Mutating a nanobody against a Methanopyrus S4 domain protein

The target is a predicted RNA-binding protein containing the S4 domain, from Methanopyrus.

Target sequence: MTVGRRLDAFLRDVGLAESRREAKRLVESGRVRVNGKLVRKPWWLVSPGDEIEVDGVTVRVEDNGGERRVSRIEGARSE

Starting nanobody: QVQLQESGGGLVQPGGSLRLSCAASGTIGSDAGLGWYRQAPGKERELVASIIGEGLRAYAESVEGRFTISRDNVKNTLYLQMNSLKPEDTAMYYCRDQDTKSWGQGTQVTVSS

Folding the sequences together gives this model.
Amino acid sequence: MTVGRRLDAFLRDVGLAESRREAKRLVESGRVRVNGKLVRKPWWLVSPGDEIEVDGVTVRVEDNGGERRVSRIEGARSE
Amino acid sequence: QVQLQESGGGLVQPGGSLRLSCAASGTIGSDAGLGWYRQAPGKERELVASIIGEGLRAYAESVEGRFTISRDNVKNTLYLQMNSLKPEDTAMYYCRDQDTKSWGQGTQVTVSS
């Protein structure tokens, strides 16, 4: 079973892409950044704390949607 | 087919708070993405916040730390708690089911000077 959420699935599920196919295309064509870095791998796993930018639209990923405070952005140290 | 109805909008002073609700008439899938969008006059509709299942939330940079998205599966309702409101938050706010691509009718939020 999938442990994390793939970047292409994430983009579609949050509404930054209208389909998985579109999301995959956006990623592979170099239009998506994760924490400031281009990511061309649709299978890249999204983690809480990530900042994801698609065509100038930036979102912050959190795992506790009930909390309004954002204390800090973790680096890509997770597995 | 999901019917969505927003409520809770209104006129508020800068720095104020509002809580938007989005009631769904059908079953919202537990793994489905649900989102809040907004559209200011003369601008394109933009994503504000999304919630995916029980694990992940995503917030537009402009609202990070001020807005909180949540869902109540018992009431079949999506919420957006908006704190520290600014004039630029003035817009019609819409909820959306990302799977069915269904939209609500919208609720107006006006942050007056």

Structures and outcomes alike are computed rather than measured, with each effect drawn from a comparison of predicted interfaces.

1. If the binder is given I52Q, it is predicted to bind the target far worse. In CDR2, Ile52 rests against the target's Arg5, Phe10, Asp13 and Val14. Glutamine keeps only Asp13, and the binder's Gln98 also stops packing against Val14. A polar amide seems a poor match for the greasy surface of Phe10 and Val14. The starting sequence remains the working design.

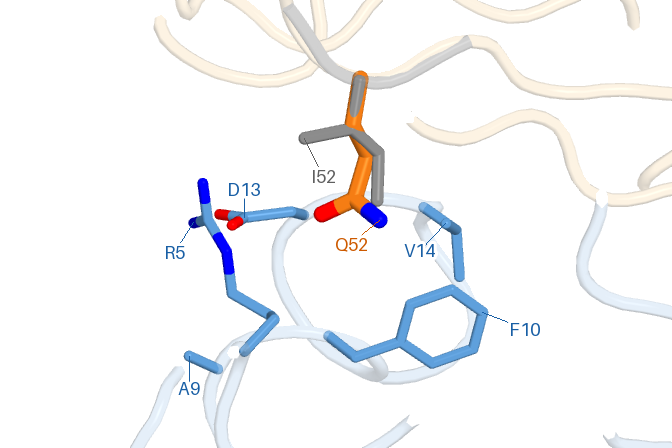
I52Q, with the old side chain in gray, the new one in orange, and target residues including Arg5, Phe10, Asp13 and Val14 in blue. Only one of the repeated predictions is pictured each time, with dashes for its possible hydrogen bonds; only those that persist from model to model count as bonds in the text.

2. With Y59E installed, the nanobody is predicted to be a roughly equivalent binder. This CDR2 position pairs with the target's Arg60 through a backbone hydrogen bond, which glutamate preserves. The pose shifts, tyrosine's packing against target Glu62 disappears, and binder Glu64 loses its salt bridge to Arg60, but binder Arg57 now leans on Glu62. The changes may balance out, and Tyr59 stays.

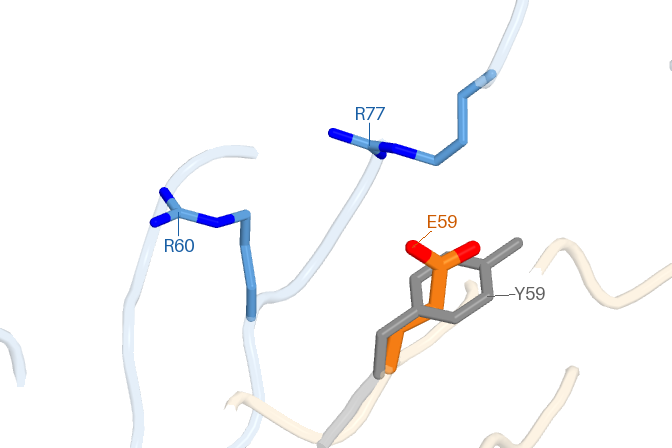
Y59E near target Arg60 and Arg77, with the old binder laid onto the new pose.

3. Relative to the working design, K101V makes the predicted interaction weaker. Lys101, in CDR3, forms a hydrogen bond to the backbone of the target's Glu18, whereas valine only grazes that residue. The short hydrocarbon has neither lysine's reach nor its donor group, which probably explains the loss. The mutation is dropped.

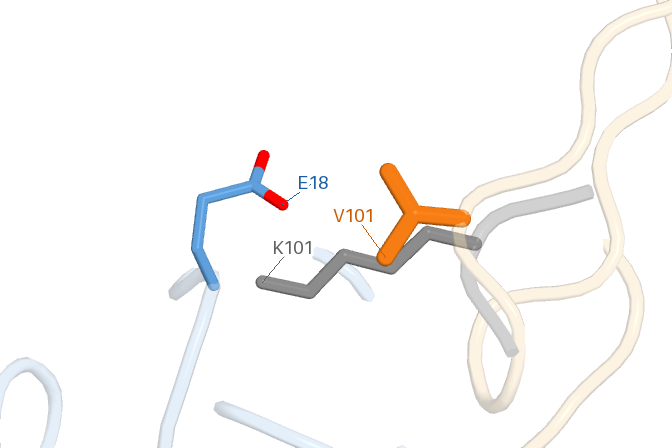
K101V beside the target's Glu18.

4. Given D99W+K101Y, the binder is expected to hold the target far less well. In CDR3, Trp99 lies against the target's Arg12 and Asp13 but gives up aspartate's salt bridge to Arg12. Tyr101 keeps the hydrogen bond to the backbone of target Glu18 and adds packing there. The pose shifts, and either the added bulk or the lost charges could be responsible. Neither mutation is kept.

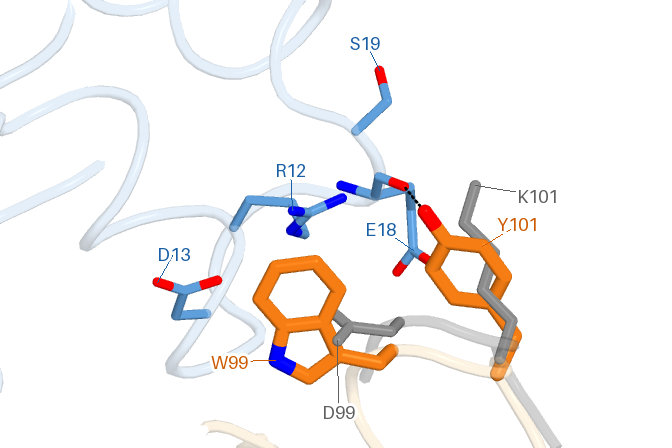
D99W+K101Y with target Arg12, Asp13, Glu18 and Ser19.

5. With Q98Y in place, the candidate is expected to be a far inferior binder. Gln98 of CDR3 touches the target's Asp13 and Val14 and hydrogen bonds to the Val14 backbone. Tyrosine retains all of this, adding contact with target Gly15 and a backbone hydrogen bond to Arg12. These contacts do not explain the large setback. Gln98 stays.

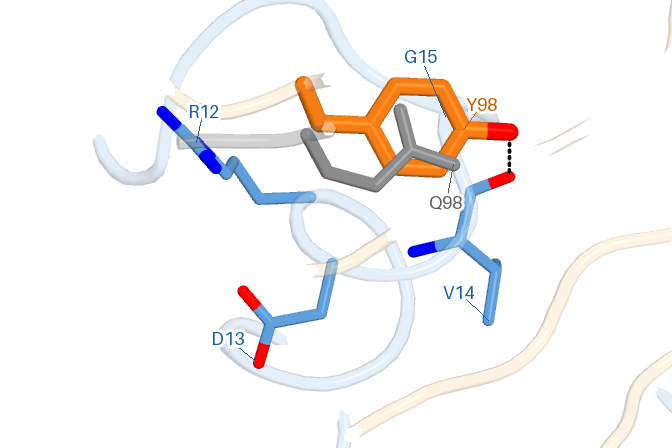
Q98Y alongside target Arg12, Asp13, Val14 and Gly15.

6. Compared with the working design, G53D makes the modelled interaction stronger. Neither glycine nor aspartate at this CDR2 position holds a steady contact with the target here. Elsewhere, binder Gly33 gains a backbone hydrogen bond with target Asp13, and binder Asp99 no longer sits close to that residue's like charge. The benefit may be indirect, perhaps through a less flexible loop. G53D joins the working design.

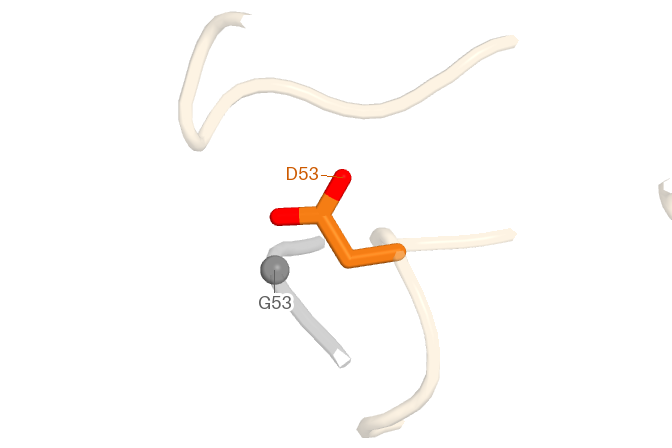
G53D, with no target residue close enough to be drawn.

7. If the binder receives G33A, it is predicted to bind about as well as before. In CDR1, alanine trades glycine's backbone hydrogen bond with target Asp13 for packing against it. Binder Ala58 gains contact with target Phe10, while binder Gln98 loses its packing on Asp13 and Val14 but gains a backbone hydrogen bond to Arg12. Gains and losses appear to cancel, and the mutation is not adopted.

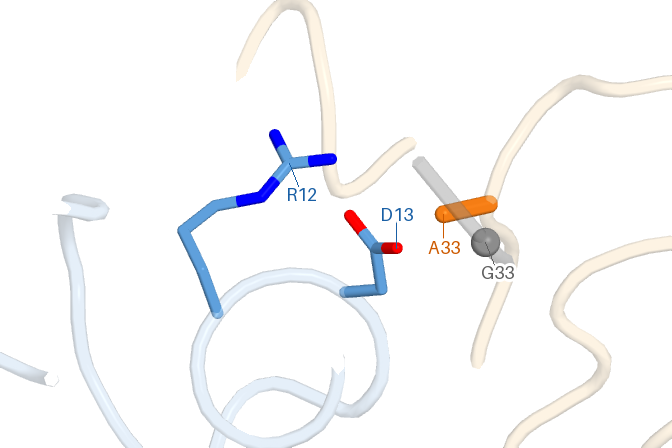
G33A next to the target's Arg12 and Asp13.

8. With A58Q installed, the nanobody is predicted to be a far poorer binder. Ala58 of CDR2 nestles against the target's Val14 and Val59. The glutamine candidate cannot be placed reliably on the target, so its contacts are unknown. A reasonable inference is that this nonpolar spot has room for a methyl group but not a longer, polar side chain. Ala58 is retained.

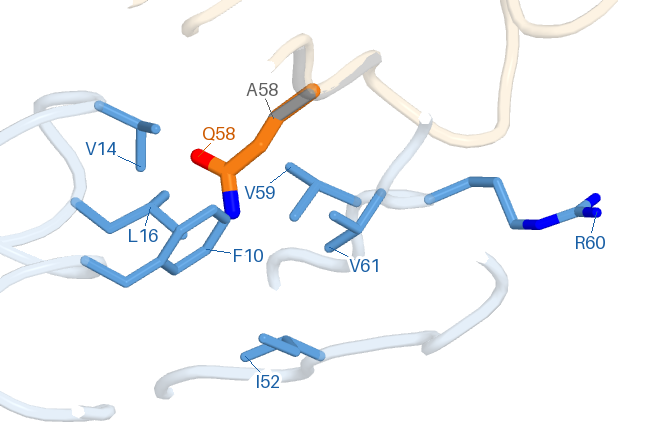
A58Q laid onto the earlier design's pose, among target residues including Phe10, Val14, Leu16, Val59 and Val61.

9. Relative to the working design, G33R weakens the computed interaction. Arginine forms a salt bridge with the target's Asp13, but it loses glycine's backbone hydrogen bond and brings positive charge near target Arg12. Binder Ile52 also loses contact with Arg5, and binder Gln98 stops packing against Asp13 and Val14. Repulsion and crowding plausibly outweigh the new bridge, and the candidate is set aside.

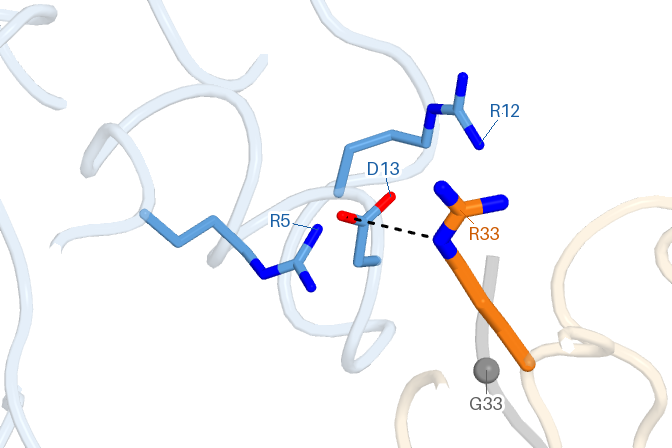
G33R with target Arg5, Arg12 and Asp13.

10. If the binder is given G33H+K101H, it is predicted to bind worse. His33 touches the target's Asp13 and hydrogen bonds to Arg12, replacing glycine's backbone bond to Asp13. His101 packs against target Glu18 and hydrogen bonds to it, in place of lysine's bond to its backbone. The new contacts offer no clear reason for the decline, and the two effects cannot be separated. Both mutations are dropped.

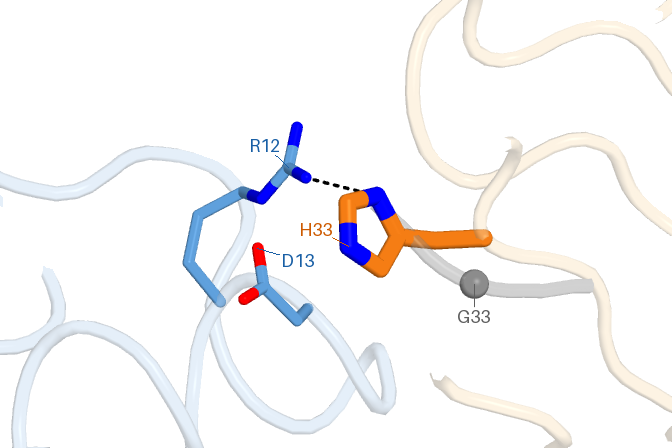
G33H beside target Arg12 and Asp13.

11. Carrying L56K, the candidate is expected to prove a far inferior binder. Leu56 in CDR2 sits against the target's Pro48, while lysine merely brushes Glu62 and Asp63. Binder Gly55 and Arg57 also lose their hydrogen bonds to target Asn64. Putting a charge in place of a hydrophobic anchor appears to loosen this stretch of the loop, so Leu56 stays.

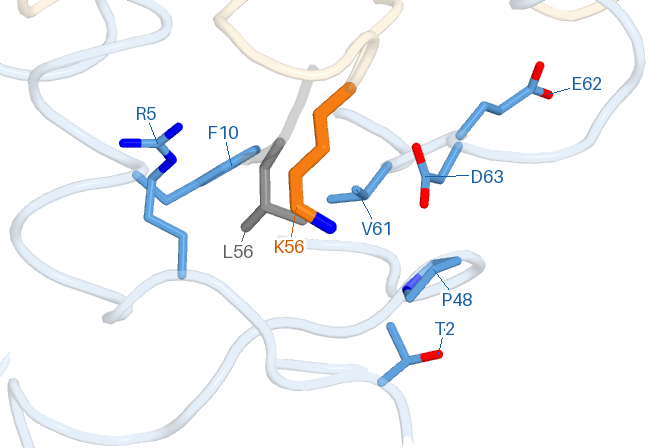
L56K among target residues including Pro48, Val61, Glu62 and Asp63.

12. Against the working design, E54S makes the predicted interaction stronger. The backbone hydrogen bond at this CDR2 position moves from the target's Asn64 to its Arg68, and binder Arg57 loses its own bond to Asn64. That exchange does not obviously explain a gain, though shedding a negative charge near the target's acidic Glu62 and Asp63 might help. E54S is carried forward alongside G53D.

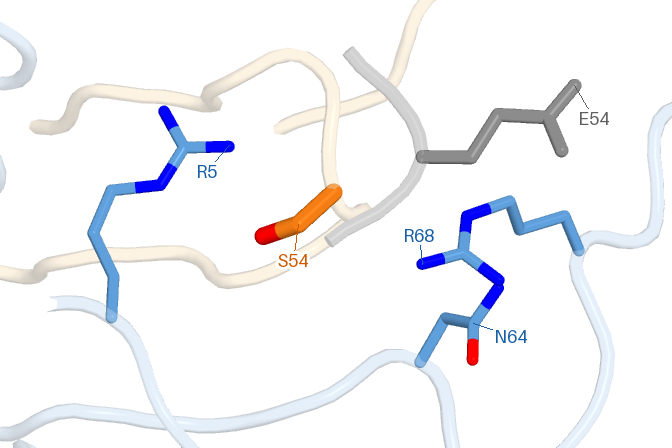
E54S with the target's Arg5, Asn64 and Arg68.

13. Given S50Q+K101V, the binder is expected to bind far worse. Ser50 of CDR2 touches target Val14 and hydrogen bonds to its backbone, and Lys101 bonds to the backbone of target Glu18. No dependable arrangement of the complex emerges for the double mutant. K101V alone has a smaller predicted cost in an earlier design, which hints that Gln50 adds harm, perhaps through its size. Neither mutation is kept.

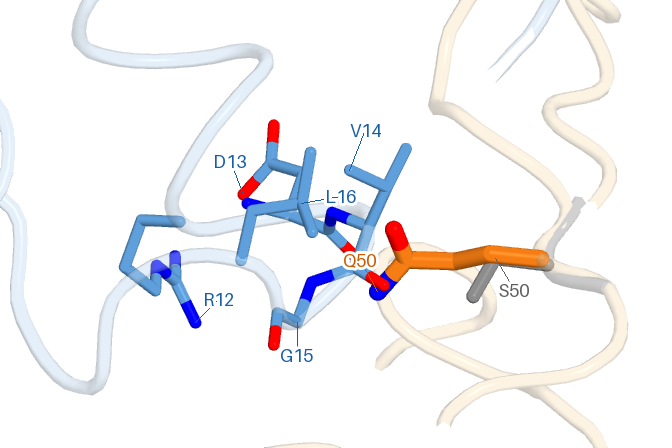
S50Q laid onto the earlier design's pose, with target residues Arg12 through Leu16.

14. With G33P installed, the nanobody is predicted to be about an equal binder. Gly33 now only skims the target's Asp13, and proline's ring makes fuller contact. Binder Ala58 exchanges target Val14 for Phe10, while binder Gln98 loses its packing against Asp13 and Val14. Contact seems to be redistributed with no net gain, and the working design is unchanged.

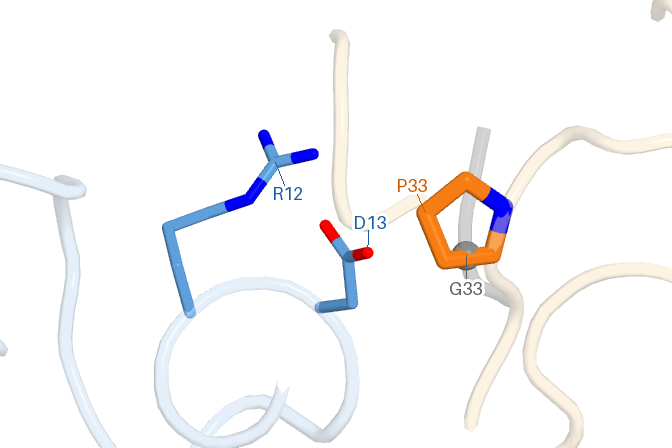
G33P near target Arg12 and Asp13.

15. Relative to the working design, S54T+Q98T makes the modelled interaction weaker. Thr54 loses serine's backbone hydrogen bond to target Arg68 and has only glancing contact with Val3 and Arg5. Thr98 hydrogen bonds with target Arg12 and Asp13, but gives up glutamine's packing and its bond to the Val14 backbone. Either branched side chain could be the poor fit, and both are discarded.

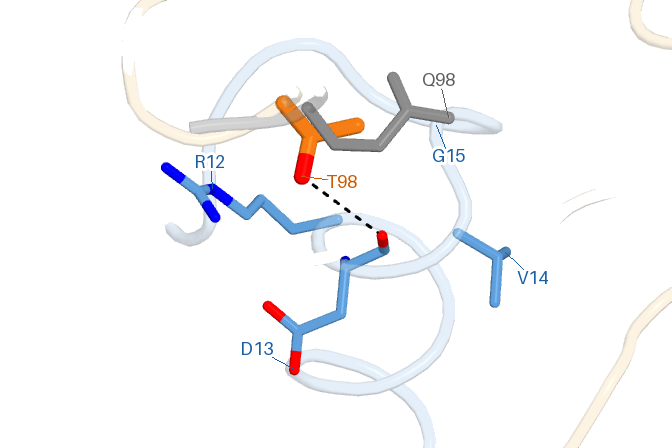
Q98T with target Arg12, Asp13, Val14 and Gly15.

16. If the binder is given G33P+G55A, it is predicted to bind the target better. Pro33 again rests on target Asp13, and in CDR2, Ala55 turns glycine's faint contacts into a backbone hydrogen bond with target Asn64. The pose shifts: binder Asp53 also bonds to Asn64, binder Arg57 meets Glu62, and target Val14 gains packing from Leu47 while losing it from Ala58 and Gln98. Since G33P alone changes little, the gain probably depends on G55A, by itself or together with proline. Both enter the working design.

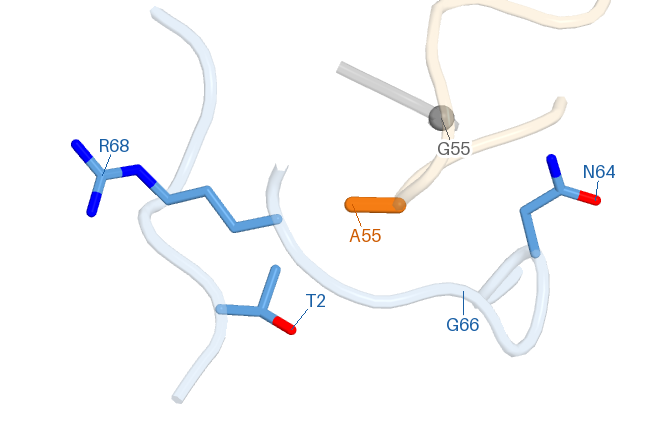
G55A with the target's Thr2, Asn64, Gly66 and Arg68.

17. With P33A+S54G in place, the candidate is expected to be an inferior binder. Ala33 still touches target Asp13, and Gly54, like serine, has little direct contact. However, binder Asp53 loses its backbone hydrogen bond to target Asn64, and binder Arg57 no longer packs against Glu62. Glycine may make CDR2 too flexible, though neither mutation is isolated here. Pro33 and Ser54 stay.

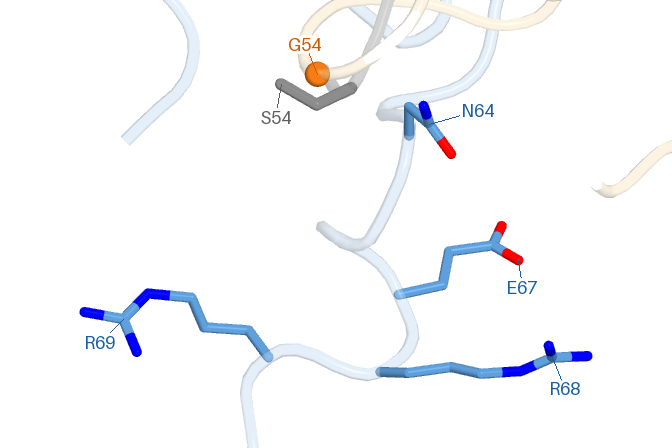
S54G near target Asn64, Glu67, Arg68 and Arg69.

18. Compared with the working design, S54Q leaves the predicted interaction about as strong. Ser54 lightly touches the target's loop at Asn64, Gly66 and Glu67, and glutamine is similarly peripheral, skimming Asn64 and Gly65. This edge position apparently has room for a longer neutral side chain but gains nothing from it. Serine is retained.

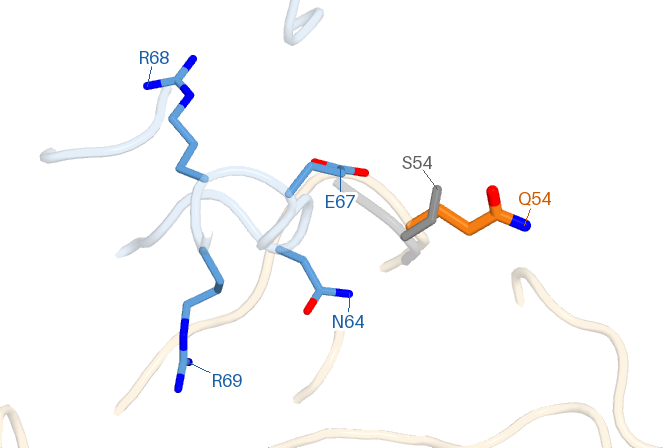
S54Q near target Asn64, Glu67, Arg68 and Arg69.

The best design overall carries G33P+G53D+E54S+G55A. It is predicted to bind far better than the starting nanobody, and its interface is modelled with confidence.

Final sequence: QVQLQESGGGLVQPGGSLRLSCAASGTIGSDAPLGWYRQAPGKERELVASIIDSALRAYAESVEGRFTISRDNVKNTLYLQMNSLKPEDTAMYYCRDQDTKSWGQGTQVTVSS

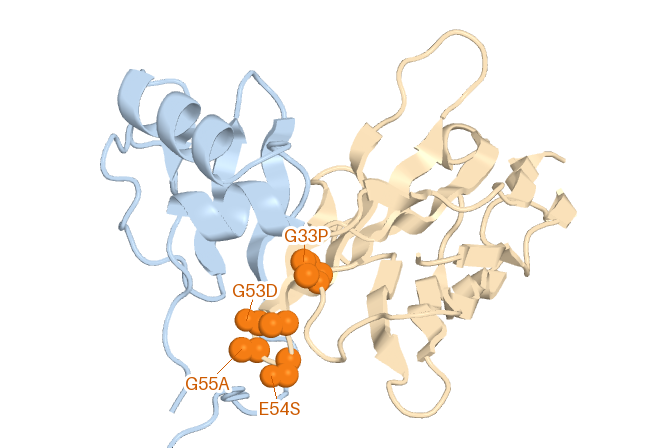
The whole final complex, with the target in pale blue, the binder in pale orange, and side chains that differ from the start as orange spheres.

The predictions favor a binder that covers the target's nonpolar surface with CDR2: hydrophobic Ile52 over Phe10 and Val14, Leu56 on Pro48 and Val61, and a small Ala58 against Phe10 and Val59. Long polar or charged replacements at these positions are best avoided, and the binder's Ser50, bonded to the Val14 backbone, probably needs to stay small too.

Backbone hydrogen bonds extend the interface, joining binder Ala55, Arg57, Tyr59 and Glu61 to target Asn64, Glu62, Arg60 and Thr58, respectively. In the CDR2 turn, the predictions favor aspartate at 53, which in the final complex forms a salt bridge with target Arg5, neutral serine or glutamine at 54, and alanine at 55, tested only with Pro33. Binder position 33 tolerates compact glycine, alanine or proline, while arginine fares worse.

In CDR3, the favored design keeps Gln98 bonded to the target's Val14 backbone and matches charges, with Asp99 facing target Arg12 and both Arg96 and Lys101 facing target Glu18. Avoid valine at 101 and the large aromatic replacements tried in this loop, which add contacts yet are predicted to bind far worse.